Fitting a nanobody to a VRR-NUC domain

How does a binder cover a patch of greasy side chains while satisfying the polar groups around it? Burying hydrocarbon is favorable, but any polar group stripped of water needs a new partner. That is the problem posed by this site on a VRR-NUC domain-containing protein from Candidatus Marsarchaeota, where largely hydrophobic strands lie among more polar loops. All structures and binding effects here are computed, and none is measured.

The target sequence is: MSNYTKGRAREYRVKKKLEEEGALWVVRSYGSHGLFDLTAVFPDGTRLIQVKKDYMSPKERRKLEAFARRLRAKNISVEVWFTSPRLRVERFRGSP

The starting binder, a nanobody, is: EVQLVESGGGLVQAGGSLRLSCVASGIDISGNIMAWYRQPPGNERDWVATIFDDKTYYADSVKGRFTVSRDNAKNTLYLQMNSLEPEDTATYYCWDPATLIWGQGTLVTVSS

Predicted complex (target, then binder):
């Protein structure tokens, strides 16, 4: 199974979990130039999601932190979901 | 390319009404989730309302005063704002969560 195919499988796992949690709509992100894998829309907010297996490099982490600071929106969250060894979520704050 | 253009903002006295419009191009809003956000001076953008299919959702602070709607033939999203108060003063943005595209915003100023 290719790395691309394994990545898509992880995204589907996360999408299913978000739907179980009450997401109205979960789509692959288009406008982030690869920074996010999924956009999940809930009744009261939006979650911008990067999906990883079990590791995120310091460089990638700094990119997400910088985006979260620039975003400056209360009801939009920036998140990384790790799928291994179990599903775990890290959220990035959008304010200084 | 997807573009969202807001209009209808202006100065209004407290208790007054305004109707904002967001004209979309490059995307068909009839099948999408669309949202309104607002950014008060010196503050973060804050969620106002969401429309999906025939369902609408509102922030507690605007429930009963604001109504989101759309005209699919004109590919236009609306926000009807009634009983305006000074705390409603903000730049109002329409937003497409699927493409992460924001409009450029329209300013609403509510004076007492």
């Amino acid at each position: 199974m290719s790395n691309y195919t394994k990545g898509r499988a992880r995204e589907y796992r996360v999408k299913k979990k978000l739907e179980e949690e009450g997401a109205l709509w979960v789509v692959r992100s288009y406008g982030s130039h690869g920074l996010f894998d999924l956009t999940a829309v809930f009744p009261d907010g939006t979650r911008l999601i990067q999906v990883k297996k079990d590791y995120m490099s310091p460089k990638e982490r700094r990119k997400l932190e910088a985006f979260a600071r620039r975003l400056r929106a209360k009801n939009i969250s920036v998140e990384v979901w790790f799928t291994s060894p179990r599903l775990r979520v890290e959220r990035f704050r959008g304010s200084p | 390319e997807v573009q969202l253009v807001e209009s209808g903002g202006g100065l209004v006295q407290a208790g007054g009404s305004l109707r904002l419009s967001c004209v979309a191009s490059g995307i068909d809003i009839s099948g999408n989730i669309m949202a309104w956000y607002r950014q008060p001076p010196g503050n973060e953008r804050d969620w106002v309302a969401t429309i999906f299919d025939d369902k609408t959702y509102y922030a507690d602070s605007v429930k009963g005063r604001f109504t989101v709607s759309r005209d699919n033939a004109k590919n236009t999203l609306y926000l009807q704002m009634n009983s305006l108060e000074p705390e409603d003063t903000a730049t109002y943005y329409c937003w497409d969560p699927a493409t992460l595209i924001w409009g450029q915003g329209t300013l609403v100023t509510v004076s007492s």

Numbering runs sequentially along each chain, without an antibody scheme. Initially, the binder's CDR loops lie against target Leu24, Trp25, Val41 and Leu48, while its framework meets the target stretch from Arg72 to Ile76. Each candidate is made from the best design so far, the template.

If Asn32→Asp + Pro97→Lys were adopted, would it be worth keeping? No, predicted binding declines sharply. In the template, Asn32 of CDR1 rests on target Trp25, and Pro97 of CDR3 on target Val41. The candidate cannot be placed reliably. New charges beside hydrophobic surface are a plausible cause, though neither substitution can be singled out.

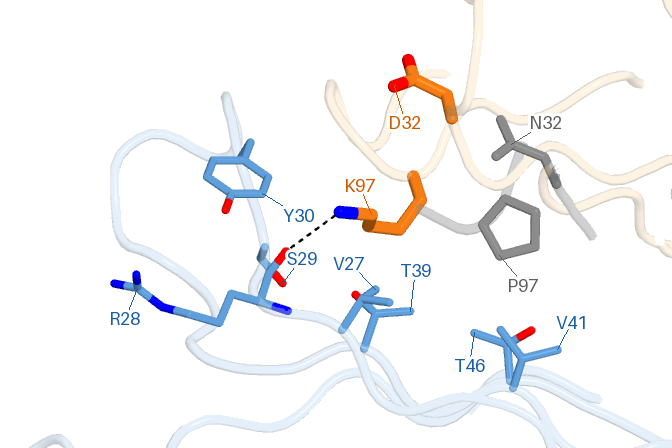
Pro97→Lys + Asn32→Asp near target Val27, Tyr30, Val41 and Thr46, with old side chains gray, new ones orange and target residues blue. These views use one predicted model apiece and draw its polar contacts as dashes; the text follows the consensus of the predictions, so the two can differ.

How does predicted affinity change with Asn32→Val + Leu100→Asn? It falls steeply, again without a dependable pose. The template's Leu100, in CDR3, touches target Ser32 and Leu48. Asparagine is similar in size but polar, so it may suit that leucine poorly, although the binder's change beside target Trp25 could also matter.

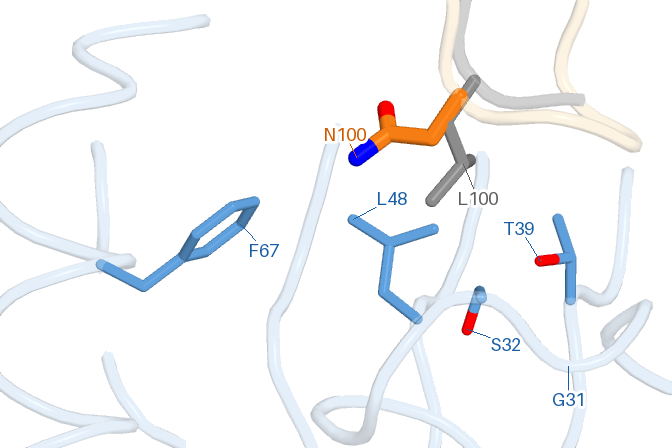
Leu100→Asn near target Ser32, Leu48 and Phe67.

Does Asp28→Ile + Ala98→Ile leave affinity where it was? No, predicted affinity increases, and this becomes the template. Binder Ala98 only grazes target Trp25, Val27 and Tyr30, whereas isoleucine settles against Trp25. Covering that aromatic ring probably helps, though binder position 28, with no lasting contact before or after, may contribute indirectly. Target Thr46 also trades its contact with binder Trp95 for one with Pro97.

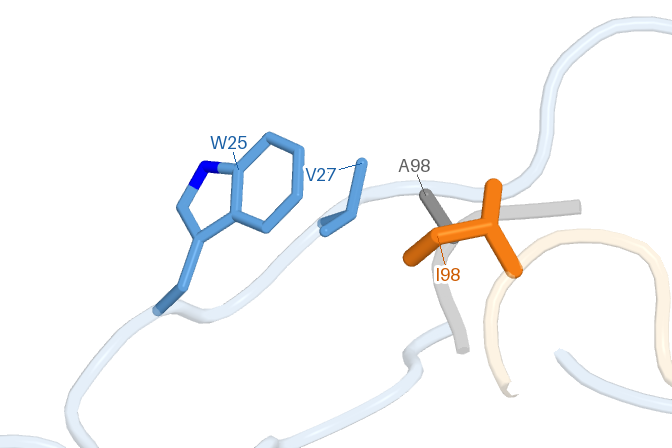
Ala98→Ile beside target Trp25 and Val27.

Does Ile33→Pro make this a weaker binder? No, it is predicted to be a stronger one, and proline is carried forward. Both versions of this CDR1 residue touch target Trp25 and Val41, but binder Trp95 now forms a hydrogen bond to target Thr46. Proline's compact ring restricts the backbone, which may help neighboring residues seat themselves.

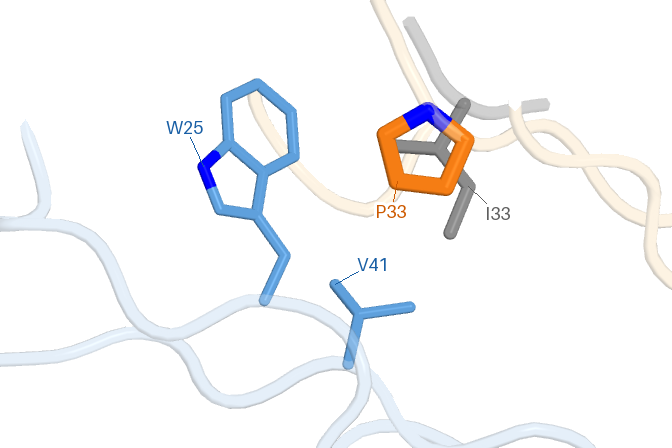
Ile33→Pro beside target Trp25 and Val41.

Would you say Asp53→Arg + Tyr57→Trp + Leu100→Ile binds more tightly or more loosely than the template? More tightly, by prediction, so all three are kept. Binder Leu100 by now touches target Ser32, Phe36 and Leu48; isoleucine, branching nearer the backbone, gives up Ser32 and adds Gly31 and Phe67. Binder Trp102 reaches target Leu71, while binder Trp47 loses a hydrogen bond to target Asn75. In CDR2, position 57 stays on target Leu24 and Pro43, and position 53 has no stable partner. Fuller hydrophobic packing is a likely explanation, but no substitution is isolated.

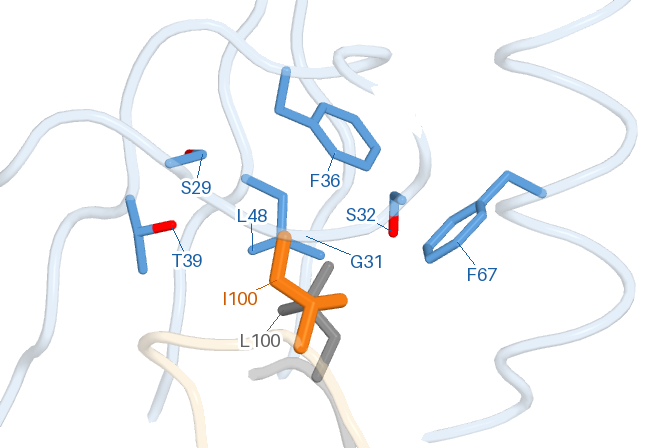
Leu100→Ile among target Gly31, Phe36, Leu48 and Phe67.

Would Phe52→Gln + Ile100→Val be worth adopting? No, modelled binding declines greatly. Phe52 in CDR2 lies against target Leu24 and Trp25, which glutamine scarcely reaches. Valine, a carbon shorter than isoleucine, keeps target Leu48 and Phe67 but exchanges Gly31 and Phe36 for Ser32. Both substitutions seem to thin the hydrophobic cover.

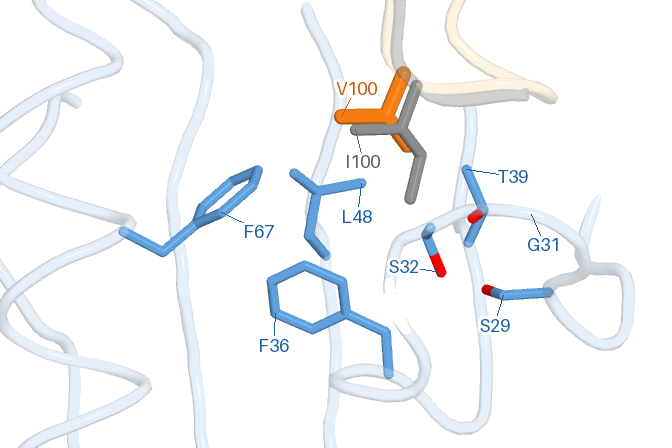
Ile100→Val among target Ser32, Phe36, Leu48 and Phe67.

What happens to predicted affinity with Ser30→Glu + Trp57→Tyr? It holds about steady, and the template stays. Binder position 30 makes no persistent contact either way, and both aromatic residues at 57 cover target Leu24 and Pro43.

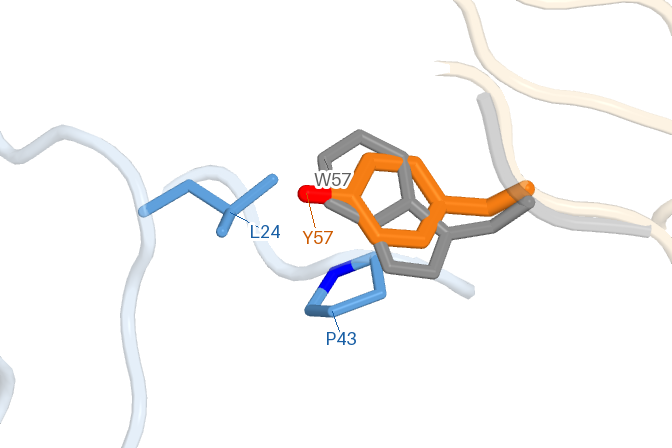
Trp57→Tyr beside target Leu24 and Pro43.

Does Ser30→Glu alone leave affinity intact? Yes, predicted affinity is essentially intact, and the template keeps serine. The glutamate finds no steady partner, and a new contact between binder Glu44 and target Ser95 brings no evident benefit. Comparison with the previous candidate suggests that tyrosine and tryptophan serve about equally at binder position 57.

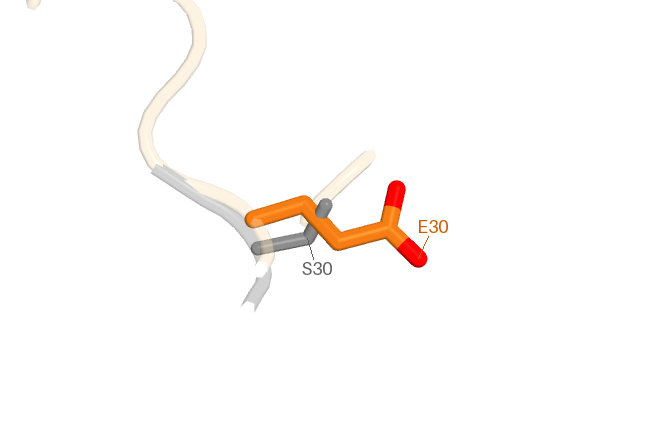
Ser30→Glu, with no target residue close enough to draw.

Does Pro33→Ala + Phe52→Tyr weaken the binder? No, computed binding is about unchanged, and the template stands. Alanine still meets target Trp25 and Val41, and tyrosine still meets target Leu24 and Trp25. Binder Ile98 adds contacts with target Val27 and Tyr30, including a backbone hydrogen bond to the latter. A small residue and an aromatic ring apparently remain an adequate pair.

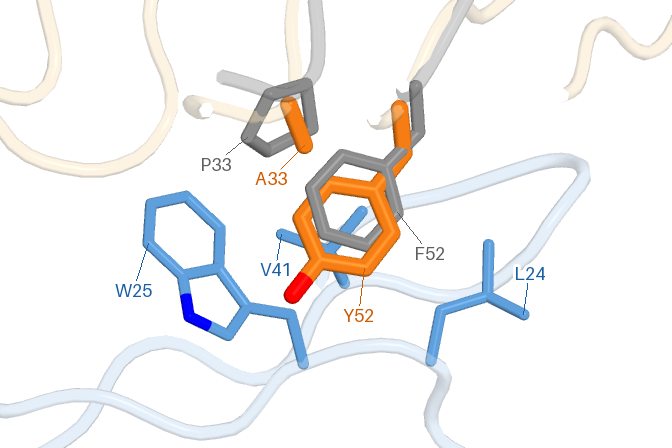
Pro33→Ala + Phe52→Tyr beside target Leu24, Trp25 and Val41.

Does Pro33→Val + Trp57→Tyr + Ile98→Leu bind more tightly or more loosely? More loosely, in the prediction. All three positions keep their target partners, so their contacts do not explain the decline. Farther away, binder Arg45 loses its backbone hydrogen bond with target Arg72, perhaps reflecting altered seating.

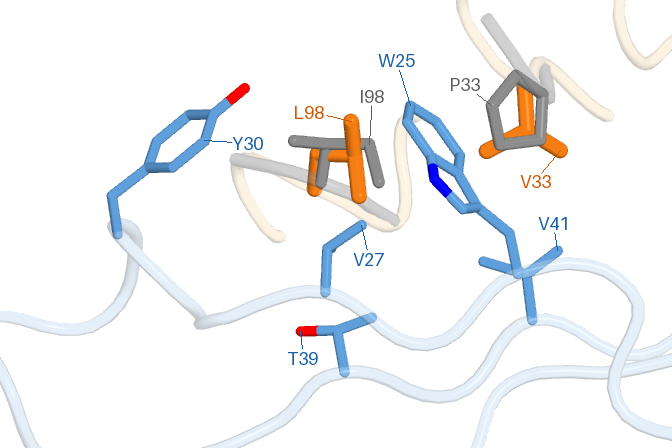
Ile98→Leu + Pro33→Val near target Trp25, Val27 and Val41.

If we made Thr50→Tyr + Pro97→Gln + Ile100→Asn, would we keep it? No, predicted binding is far poorer, and no trustworthy pose emerges. The template's Thr50, in CDR2, hydrogen-bonds to the backbone of target Pro43, its Pro97 sits on target Val41 and Thr46, and its Ile100 meets a hydrophobic cluster. Bulk at the first position and polar amides at the others could each be costly.

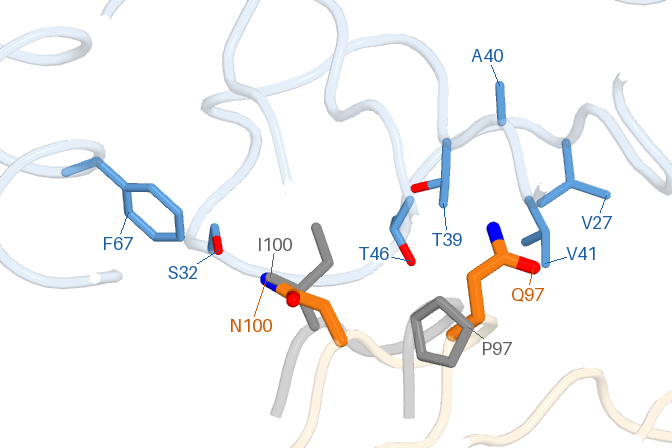
Ile100→Asn + Pro97→Gln, laid onto the template's pose, near target Val41, Thr46 and Phe67.

Which way does predicted affinity move with Thr50→Ile + Pro97→Asp? It falls a long way. Isoleucine lacks the hydroxyl for bonding to target Pro43. Aspartate gains hydrogen bonds to target Thr39 and Thr46, the former through its backbone, but leaves target Val41, and CDR2 loses contacts with target Leu24 and Pro43. The new bonds may not repay the cost of partly burying a charge.

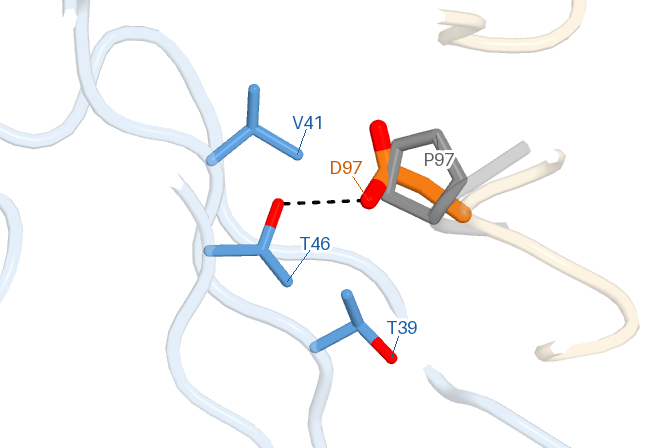
Pro97→Asp beside target Thr39, Val41 and Thr46.

Is affinity preserved with Pro33→Val + Thr99→Asn + Ile100→Leu? No, predicted affinity drops. Binder position 33 keeps its partners, and position 99 only brushes the target either way. Leucine retains target Leu48 but loses Gly31, Phe36 and Phe67, and binder Trp102 leaves target Leu71. This again suggests, without proving, that shape matters at binder position 100.

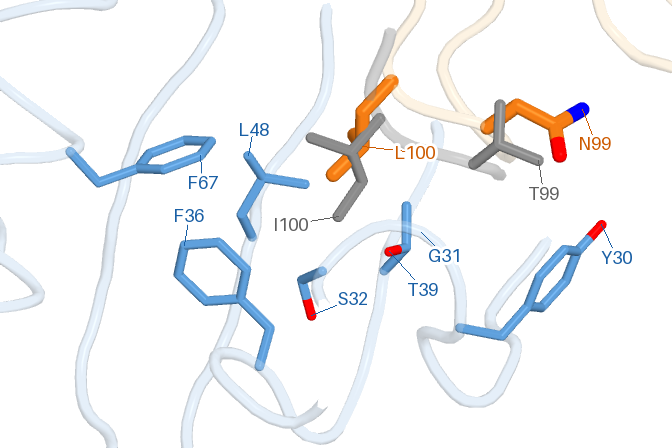
Ile100→Leu + Thr99→Asn near target Tyr30, Gly31, Phe36, Leu48 and Phe67.

Does Pro33→Phe + Phe52→Leu + Ile100→Gly make a weaker binder? Yes, a much weaker one is predicted, with no reliable placement. Judging from the template, phenylalanine may crowd target Trp25 and Val41, leucine removes a ring from beside target Leu24, and glycine offers no side chain to target Phe36, Leu48 and Phe67.

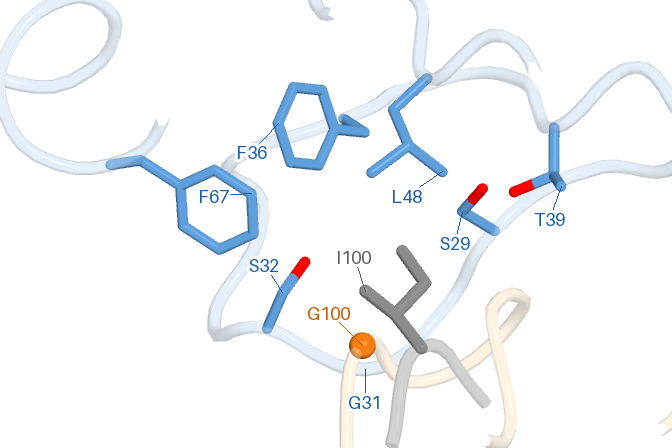
Ile100→Gly near target Phe36, Leu48 and Phe67.

Can you tell whether Pro97→Val binds more tightly or more loosely than the template? Far more loosely, as modelled. Proline nestles against target Val41 and Thr46, while valine merely skims them. The hydrogen bonds from binder Thr50 and Trp95 also disappear. Since this substitution comes alone, hydrophobicity is evidently not enough here; proline's ring probably holds CDR3 in a shape that fits.

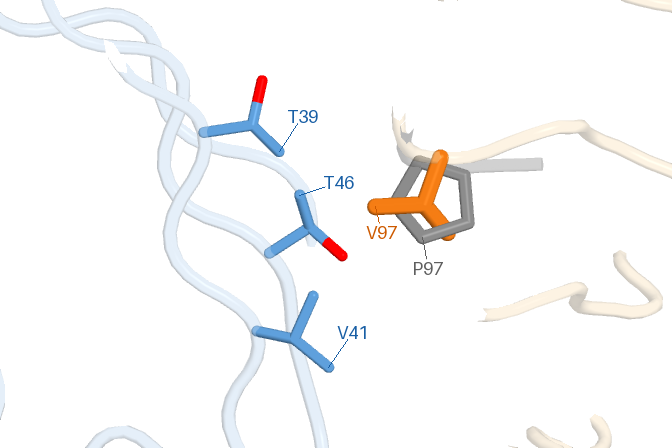
Pro97→Val beside target Thr39, Val41 and Thr46.

Would Pro33→Val + Thr50→Ile + Phe52→Ile be worth keeping? No, expected binding declines severely. Binder positions 33 and 52 retain their partners, but position 50 swaps its hydrogen bond to target Pro43 for contact with target Val41. Binder Trp95 also loses its bond to target Thr46. Extra hydrocarbon seems a poor replacement for these polar links.

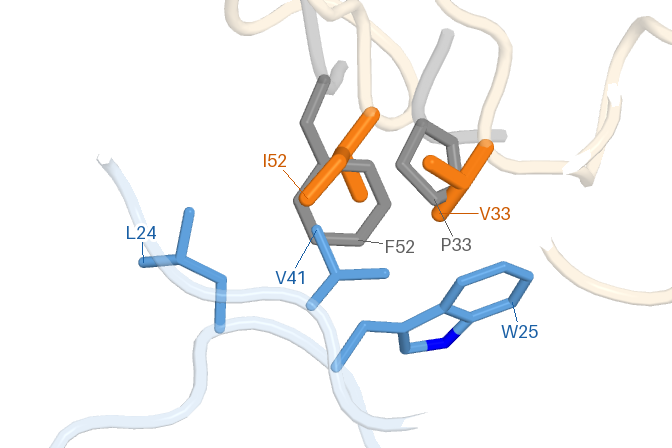
Phe52→Ile + Pro33→Val beside target Leu24, Trp25 and Val41.

What does Pro33→Val + Pro97→His + Ile100→Met do to predicted affinity? It falls heavily. The binder shifts, with valine losing target Trp25 and methionine touching only target Leu48 and Ile76. Histidine keeps target Val41 and gains hydrogen bonds to target Phe42 and Thr46, but binder Arg45 lets go of target Arg72 and Ala73. The new bonds apparently cannot offset the disturbed fit.

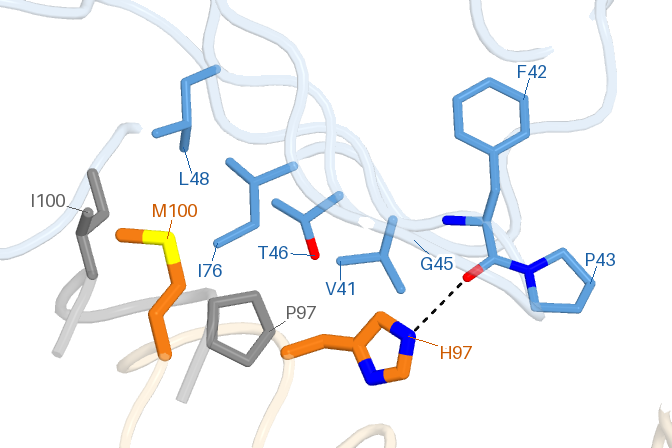
Pro97→His + Ile100→Met near target Val41, Phe42, Thr46, Leu48 and Ile76.

The best design overall therefore carries Asp28→Ile + Ile33→Pro + Asp53→Arg + Tyr57→Trp + Ala98→Ile + Leu100→Ile. Its interface is confidently modelled, and it is predicted to bind far better than the starting nanobody.

Its sequence is: EVQLVESGGGLVQAGGSLRLSCVASGIIISGNPMAWYRQPPGNERDWVATIFRDKTWYADSVKGRFTVSRDNAKNTLYLQMNSLEPEDTATYYCWDPITIIWGQGTLVTVSS

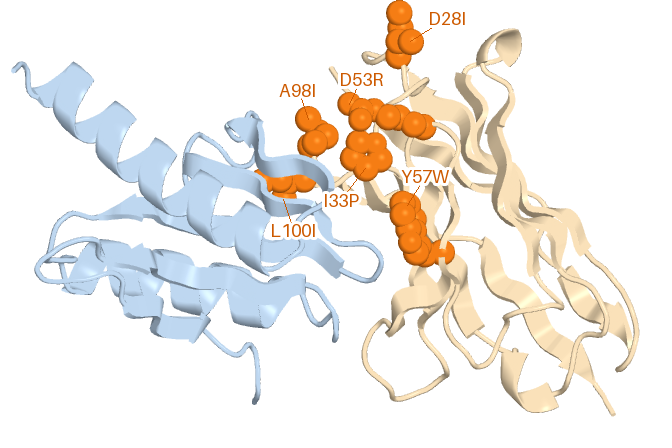
The final complex, with the target pale blue, the binder pale orange and side chains that differ from the start as orange spheres.

So what does this target want? In CDR3, the predictions favor proline at 97 against target Val41 and Thr46, isoleucine at 98 against target Trp25, and isoleucine at 100 among target Phe36, Leu48 and Phe67, although neither isoleucine is tested alone. In CDR1 they favor a compact residue at 33, with proline best supported. In CDR2 they favor threonine at 50, bonded to the target backbone, and aromatic rings at 52 and 57 around target Leu24.

The framework completes the modelled interface, with binder Arg45 pairing with the target backbone, binder Asp46 forming a salt bridge to target Lys74, and binder Tyr37, Trp47 and Trp102 supplying aromatic packing alongside Trp95 of CDR3. These positions are never varied, so their preferences remain untested. The predictions disfavor replacing binder Pro97, even with valine, and they disfavor combinations that shrink position 100 or make it polar, remove the ring at 52, or give up the hydrogen bond at 50.